Mutating a minibinder against an ImmA/IrrE family metallo-endopeptidase

The binder covers a surface built from several short strands, the loops around them and neighbouring helices, where hydrophobic and aromatic side chains lie among acidic ones. The target is an ImmA/IrrE family metallo-endopeptidase from Eubacteriales, possibly a single domain of the full protein.

Target sequence: MSKYEDLICEYEDTLDIEEHSMLHEGLYGDDTIWIKKGLTEQRKACILAEELGHYETSVGNILDLNELNNAKQERAARLWAYNKLIPLEHIKEACRNGCTDIYEIAEYLDIDEAFLRESIICYESKYGDIWQEEKQQAFADALLNCTRNADIDILE

Starting binder: QSEEELLAMLRRSLARGKSRPFSAGGERVIFVPLSESPERVEAKMEEFARSVFEEDEEEEEEQ

Backbone model:
């Protein structure tokens, strides 16, 4: 099942999740989530996870409408979504399995590339240098490829 | 149609007395019955619902 279908199954008894022809990619309010029709399955999963992040991290009544509080709430919702769909360990697993750029990682994880980029930025900001082991593996792989076949474009 | 469904949802939320935010396109709005006249709150709900389905257009200025 896709990540989108998995999230739907998990939350269908808790929230009303619907798809609509609309301008914005997602809407959340009154225990209801709307997702824009026509998005890829990968994009829908990311949008749904972000809206679920608002649900999960907005414990209790939201009475403080100051812009600073809204910014903190937005960051919490997005972090929740990153951890839900692409935990840092899954990104590291993609690298250990031979992914060498963000496009390959996104394909391996079956995730929207923009969402992946944002998650990596967030994880690096939160945890610092998260790529130590993976950098060592990429270096070893580059050396092996250089000795094995110099005529093949390995970055295609 | 979906815009009418959204308006109905907004009206029910307001009638329940729950001043919970709605979020669309990365923007958050809240409709509070005591902060403004009923007519102005209704107009804001209609504008929000419209914005979910229509691209931003230049404001039409009236004389």
């Amino acid at each position: 099942m896709s990540k989108y279908e998995d999230l739907i199954c998990e939350y269908e008894d808790t929230l009303d999740i619907e798809e609509h022809s609309m301008l914005h990619e997602g809407l959340y309010g009154d225990d209801t989530i709307w997702i824009k029709k026509g998005l890829t399955e990968q994009r829908k999963a990311c949008i749904l996870a972000e809206e679920l992040g608002h649900y999960e991290t907005s414990v209790g009544n939201i009475l403080d409408l100051n812009e600073l509080n809204n910014a903190k709430q937005e960051r919490a919702a997005r972090l929740w979504a990153y951890n839900k769909l692409i935990p840092l360990e899954h990104i590291k697993e993609a690298c250990r399995n031979g992914c060498t750029d963000i496009y390959e990682i996104a394909e391996y994880l079956d995730i929207d590339e923009a969402f992946l980029r944002e998650s990596i930025i967030c994880y690096e900001s939160k945890y610092g240098d998260i790529w130590q082991e993976e950098k060592q593996q990429a270096f070893a792989d580059a050396l092996l490829n250089c000795t094995r076949n110099a005529d093949i474009d390995i970055l295609e | 149609q979906s815009e009418e469904e959204l308006l109905a949802m907004l009206r029910r939320s307001l009638a329940r007395g729950k001043s919970r935010p709605f979020s669309a396109g990365g923007e958050r709005v809240i409709f509070v019955p005591l902060s403004e006249s009923p007519e102005r709150v209704e107009a804001k709900m209609e504008e929000f619902a419209r914005s979910v389905f229509e691209e931003d257009e230049e404001e039409e200025e009236e004389q």

The binder has 63 residues and meets this surface with two helices and two strands. All structures here are modelled, and variants are judged by their predicted interfaces, not by measured affinities. Each is made from the parent, the best design up to that point, and compared with it. Mutations are always in the binder.

Met9 to Lys with Arg28 to Asp is predicted to diminish binding, and the model cannot place the variant reliably. Met9, on the first helix, lies against the target's Asp30, Thr32 and Trp34, while Arg28, on the second strand, hydrogen bonds to its Gln73. A charge in a hydrophobic contact or an acid near an acidic surface could each be responsible.

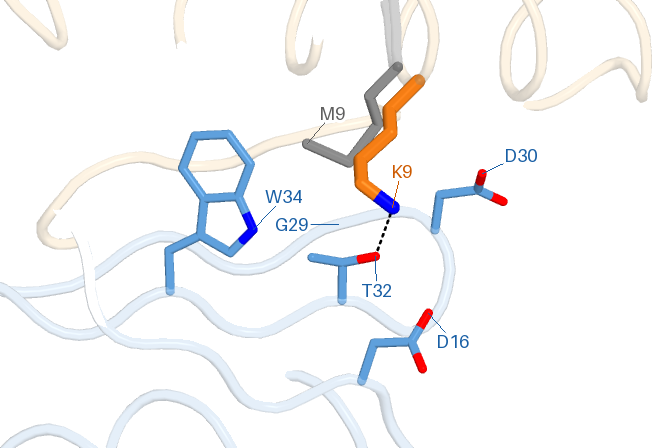
Met9 to Lys near the target's Asp30, Thr32 and Trp34, with the old side chain gray, the new one orange and target residues blue. Only one of the repeated predictions is pictured each time, with dashes for its possible hydrogen bonds; only those that persist from model to model count as bonds in the text.

With Glu5 to Ala, Pro21 to Leu, Phe22 to Trp and Ser23 to Arg, the modelled interface improves. Ala5 removes an acid near the target's Glu18. On the first strand, Leu21 makes only glancing contacts, but Trp22 adds the target's Leu27 to the Gly29 and Asp30 that phenylalanine covered. Arg23 keeps the backbone hydrogen bond to the target's Tyr28, meets its His54, and forms salt bridges with its Glu51 and Glu74. All four carry forward, their separate contributions unknown.

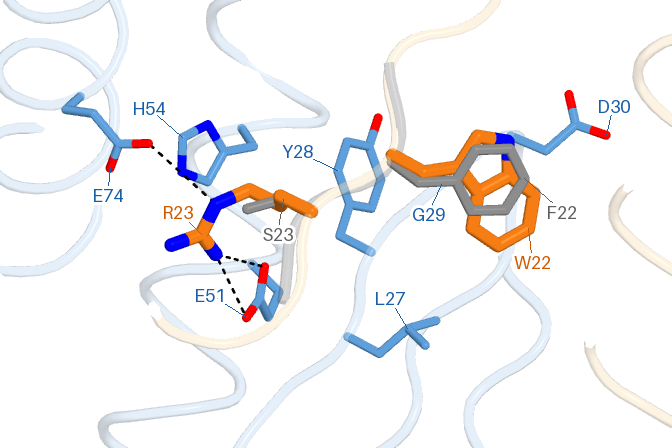
Ser23 to Arg and Phe22 to Trp with the target's Leu27, Tyr28, Glu51, His54 and Glu74.

Ser2 to Asn, Ser13 to Arg, Leu21 to Ile and Trp22 to Arg together rank far lower, leaving the binder's position uncertain. Replacing the broad ring over the target's Leu27 with a flexible cation is one plausible cause, though Ser2's hydrogen bond to the target's His20 is also at stake.

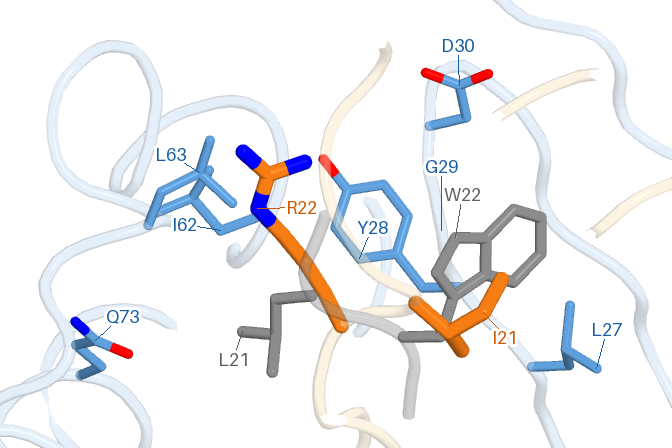
Trp22 to Arg and Leu21 to Ile, laid onto the parent's pose near the target's Leu27, Asp30 and Ile62.

Met9 to Gly makes the binder much less likely to bind, by the model, which finds no convincing complex. Glycine has no side chain to cover the target's Thr32 and Trp34, and it may also loosen the helix.

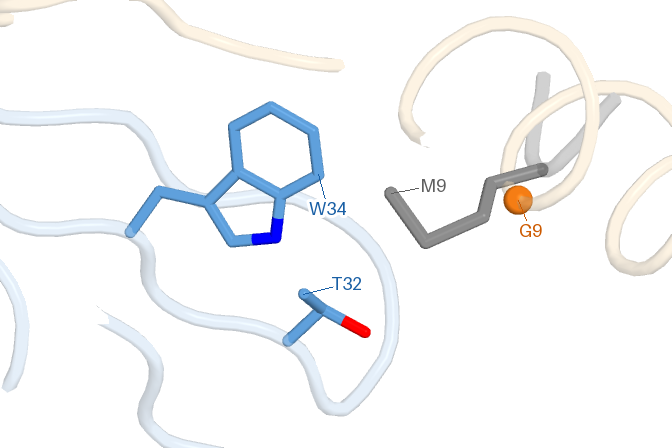
Met9 to Gly beside the target's Thr32 and Trp34.

Ala24 to Thr is predicted to be very damaging, and the docking becomes unreliable. This first-strand methyl group nestles against the target's His24 and Leu27, where there is probably no room for a branched, polar side chain.

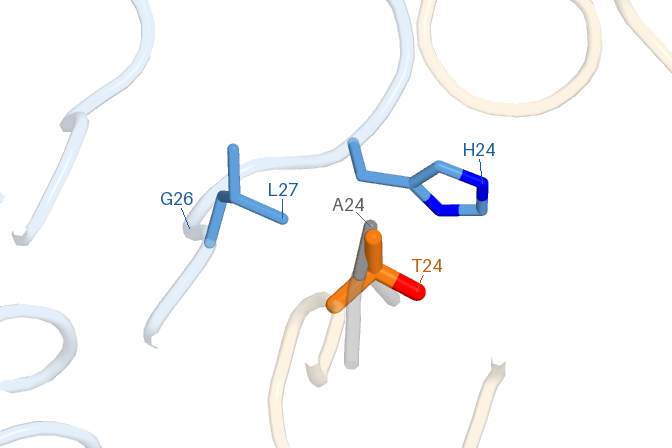
Ala24 to Thr with the target's His24, Gly26 and Leu27.

Arg20 to Val is predicted to boost binding and gives the new parent. The salt bridge to the target's Asp30 goes, and valine makes no steady contact. Nearby, Trp22 gains the target's Thr32, and Arg23 trades its bridge with Glu51 for a hydrogen bond to the target's Gln73. These changes do not clearly explain the gain; valine's preference for strands may help.

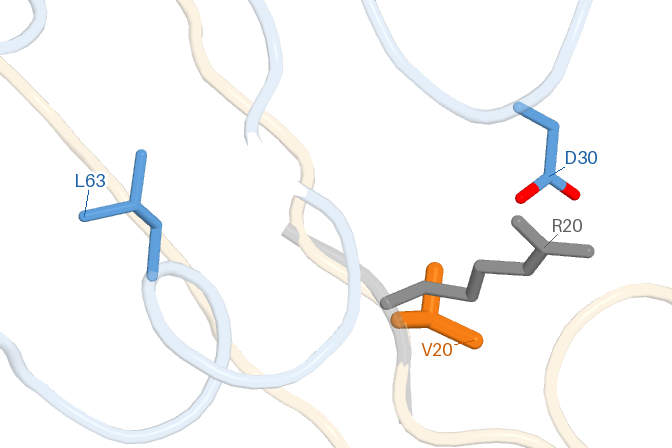
Arg20 to Val near the target's Asp30 and Leu63.

On changing Phe53 to Leu, the modelled interface deteriorates sharply and no dependable placement remains. Phe53, on the second helix, rests against the target's Ser21, Met22 and Trp34. Leucine is hydrophobic too, so the ring's size and flat shape seem to matter.

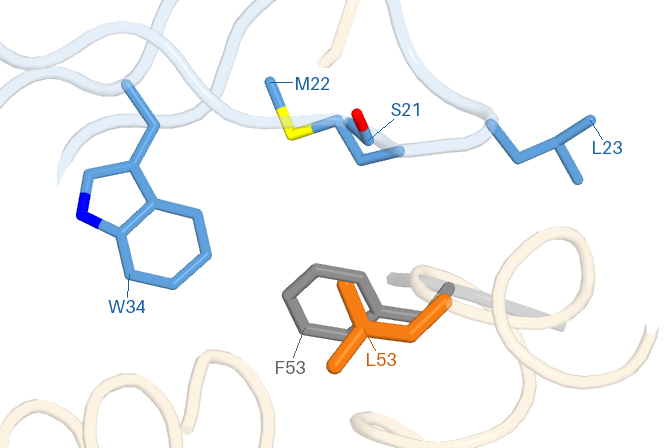
Phe53 to Leu with the target's Ser21, Met22 and Trp34.

Arg28 to Lys, Val52 to Ala and Phe53 to Trp rank far lower, with no well-defined complex. Arg28 has no steady contact in this parent, which points suspicion at the other two. Alanine offers less to the target's Met22 and Leu27, and tryptophan may overfill the phenylalanine site.

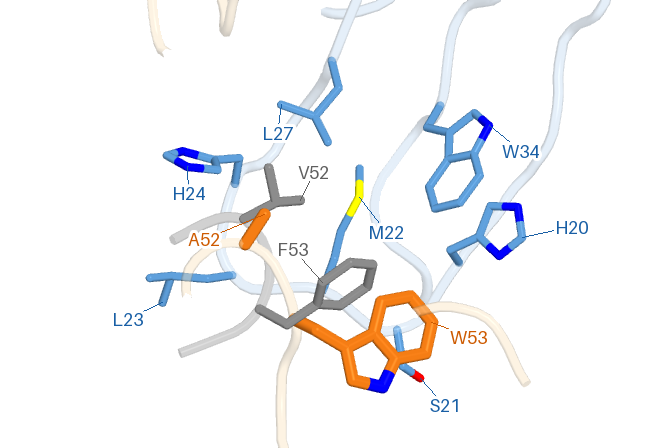
Phe53 to Trp and Val52 to Ala near the target's Met22, Leu27 and Trp34.

Gln1 to Ser is predicted to be tolerated, ranking about level with the parent, which is retained. Neither residue at this chain end holds a contact with the target, although Ser2 now also leans on the target's His20.

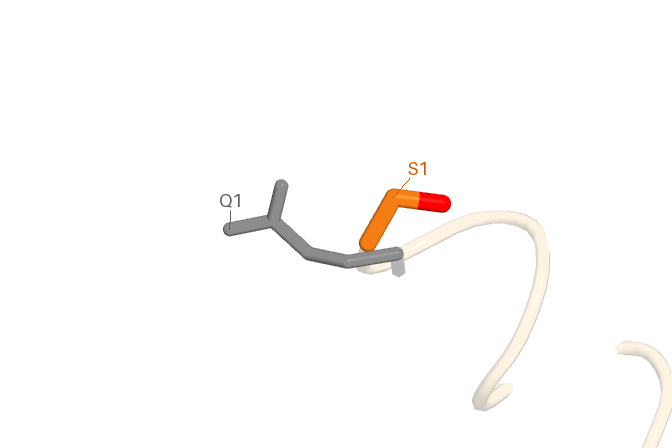
Gln1 to Ser, with no target residue close enough to draw.

Ser2 to Ile, Trp22 to Gln, Arg23 to Asn and Val52 to Ile are predicted to diminish binding greatly, and the model settles on no clear arrangement. Four contacting residues change at once. Glutamine lacks the ring that covers the target's Leu27 and Gly29, and asparagine cannot form the salt bridge to its Glu74.

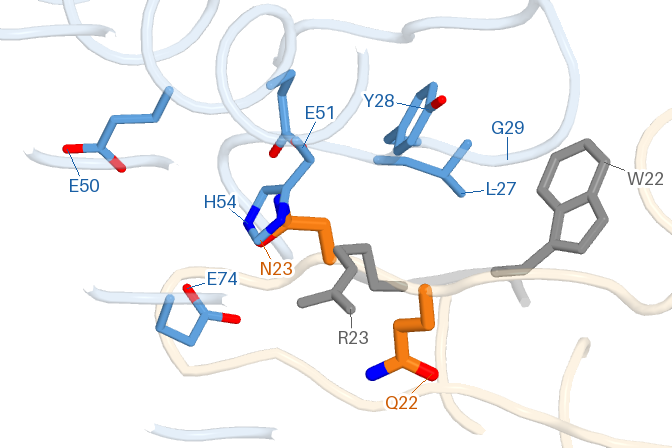
Arg23 to Asn and Trp22 to Gln, laid onto the parent's pose near the target's Leu27, Tyr28, His54 and Glu74.

With Arg16 to Lys, Val52 to Tyr and Phe53 to Met, the binder is far less likely to bind, by the model, and its placement is doubtful. Lysine keeps the charge that pairs with the target's Asp30. More suspect are a bulky tyrosine against the target's Met22 and Leu27, and another loss of the ring at 53.

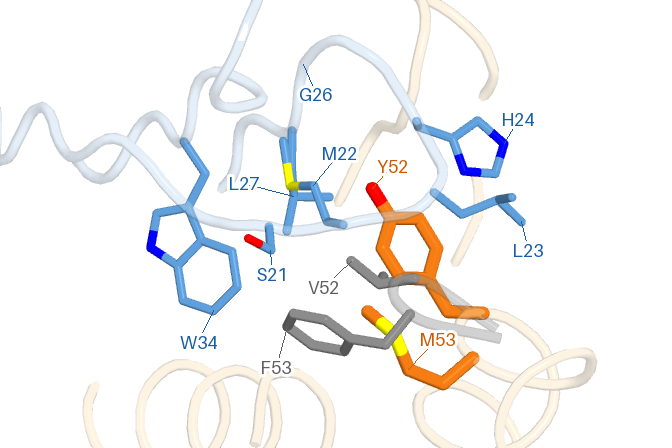
Val52 to Tyr and Phe53 to Met with the target's Met22, Leu27 and Trp34.

Ser2 to Thr, Met9 to Phe, Ile30 to Thr and Phe53 to Asn rank much lower, without a trustworthy docking. A small polar residue at 53 could be enough to explain this, so the variant says little about whether Phe9 fits against the target's Trp34.

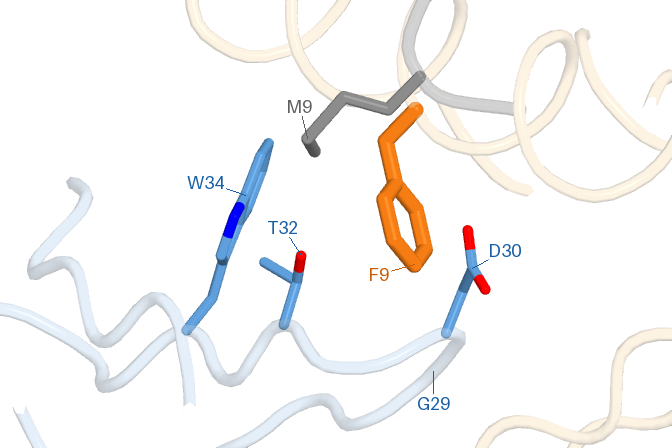
Met9 to Phe near the target's Thr32 and Trp34.

Phe53 to Glu is predicted to be severely damaging. Glutamate only grazes the target's Leu23, abandoning its Ser21, Met22 and Trp34, and the binder's Leu6 and Ala24 both lose the target's Leu27. New contacts, including a salt bridge from Lys18 to the target's Asp30, do not compensate. The ring appears to help seat the wider hydrophobic interface.

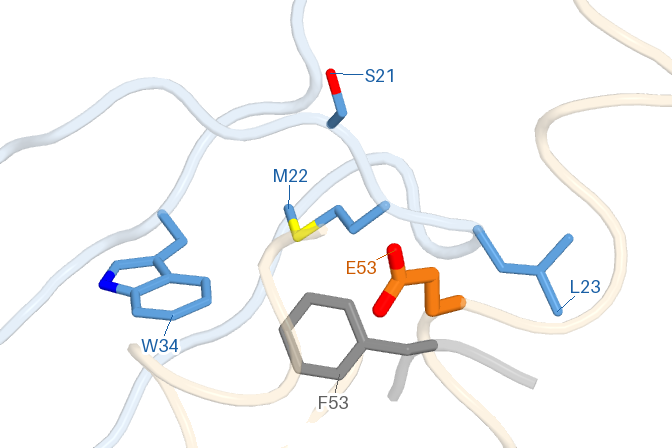
Phe53 to Glu beside the target's Ser21, Met22, Leu23 and Trp34.

With Ser2 to Met, Trp22 to Phe, Gly25 to Tyr and Ile30 to Tyr, the modelled interface deteriorates badly and cannot be located with confidence. Gly25, in the loop after the first strand, makes a backbone hydrogen bond to the target's Gly26. Tyrosine may crowd that close approach, though its effect is not isolated.

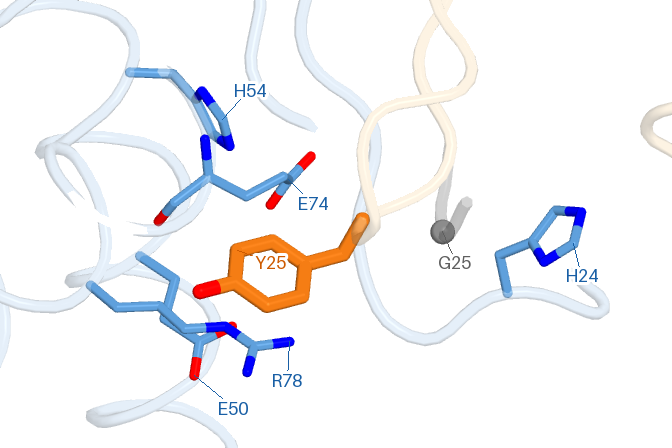
Gly25 to Tyr, laid onto the parent's pose near the target's His24, Glu50 and His54.

Arg23 to Ile with Ile30 to Val is predicted to be advantageous, and both carry forward. Ile23 keeps the backbone bond to the target's Tyr28 and lies against that ring and the target's His54. The salt bridge to the target's Glu74 passes to Arg28, suggesting that position 23 needs no charge. On the second strand, Val30 meets the target's Leu63 and Leu65, where isoleucine had no steady contact in the parent.

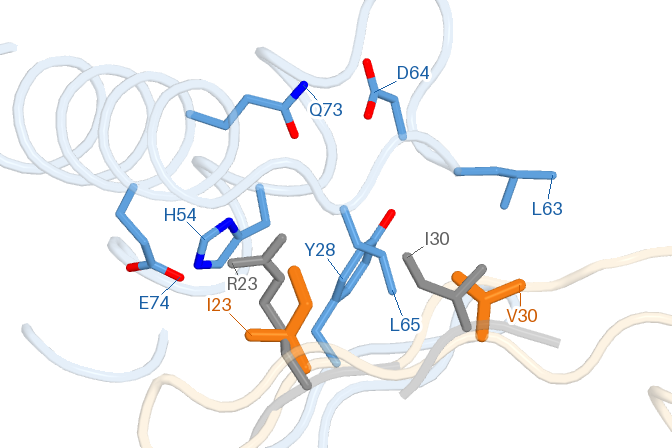
Arg23 to Ile and Ile30 to Val with the target's Tyr28, His54, Leu63 and Leu65.

Ser13 to Asp, Ser19 to Val, Ile23 to Met and Glu54 to Val rank far lower, and the binding mode becomes unclear. Asp13 would put an acid beside the target's Asp30. The others alter contacts with the target's Leu63, Tyr28 and Leu23, so no single cause can be assigned.

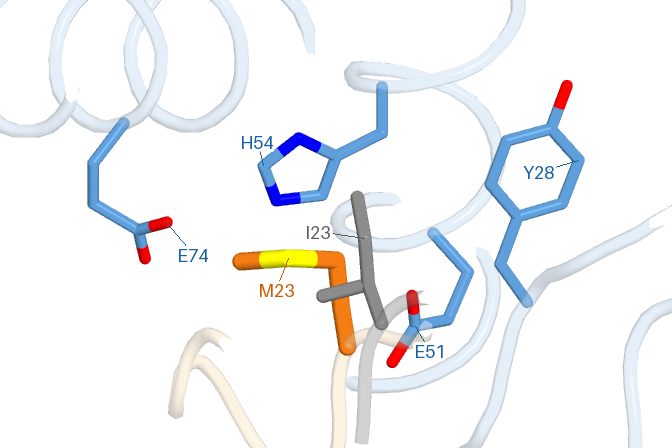
Ile23 to Met among the target's Tyr28, Glu51, His54 and Glu74.

Ser2 to Glu, Val30 to Pro and Glu54 to Leu are predicted to diminish binding substantially, and the binder shifts. Glu2 still hydrogen bonds to the target's His20, but Pro30 loses its Leu63 and Leu65, Leu54 holds no contact, and Met9 leaves the target's Trp34. Proline, lacking an amide hydrogen, may disrupt the second strand.

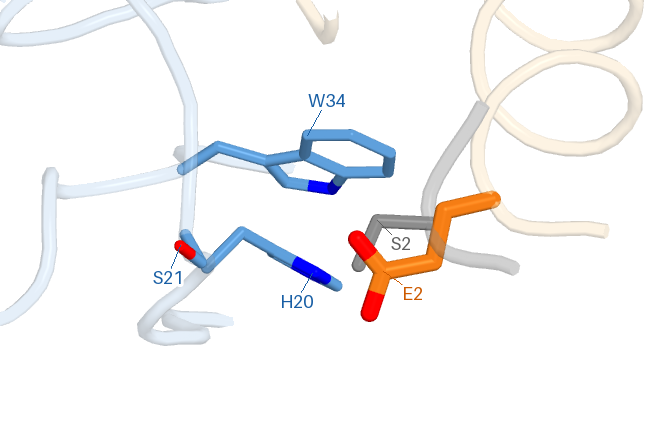
Ser2 to Glu near the target's His20, Ser21 and Trp34.

Met9 to Leu, Ile23 to Arg and Glu27 to Val make the binder more likely to bind, by the model, and all are kept. Leu9 retains the target's Trp34 while giving up its Thr32. Arg23 again lies along the target's Tyr28 and His54, adding a hydrogen bond to the latter. Val27 merely brushes the target's His24 but removes an acid near an acidic surface. Because arginine returns in company, it cannot be called superior to isoleucine.

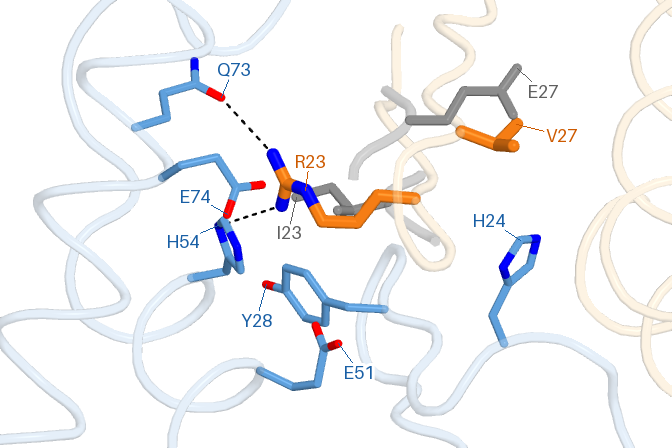
Ile23 to Arg and Glu27 to Val near the target's His24, Tyr28, His54 and Glu74.

This variant is the best overall, ranking far higher than the start, with a confidently predicted interface. It carries Ala5, Leu9, Val20, Leu21, Trp22, Arg23, Val27 and Val30.

Final binder: QSEEALLALLRRSLARGKSVLWRAGGVRVVFVPLSESPERVEAKMEEFARSVFEEDEEEEEEQ

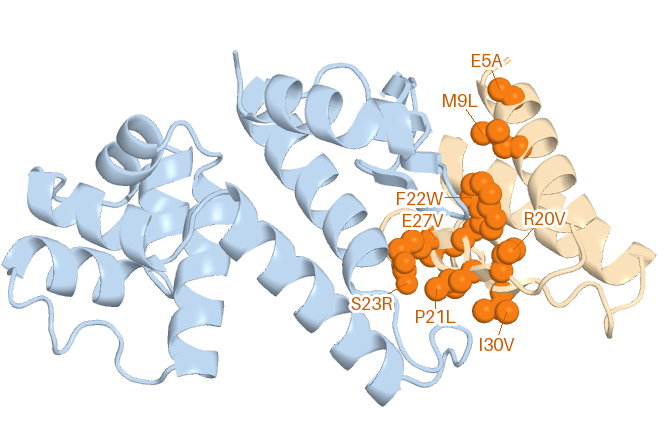
The final complex, with the target pale blue, the binder pale orange and side chains that differ from the start as orange spheres.

The predictions favor a closely fitted hydrophobic cover over the target's Met22, Leu27 and Trp34. Single mutations support keeping the binder's Phe53, a small Ala24 and a hydrophobic side chain at 9, where methionine and leucine both serve. Leu6, Trp22, Phe48 and Val52 complete the cover, and Val30 extends it to the target's Leu63 and Leu65, although none is tested alone.

They also favor a first strand paired with the target's backbone through positions 23 and 25, with arginine or isoleucine at 23 against the target's Tyr28 and His54, and valine over arginine at 20. The binder's Arg16 and Arg28 complement the target's Asp30 and Glu74. The clearest things to avoid are replacing the ring at 53, enlarging position 24 and stripping the side chain from 9. On less direct evidence, the predictions also disfavor polar residues at 22, proline at 30 and new acids facing the target's own.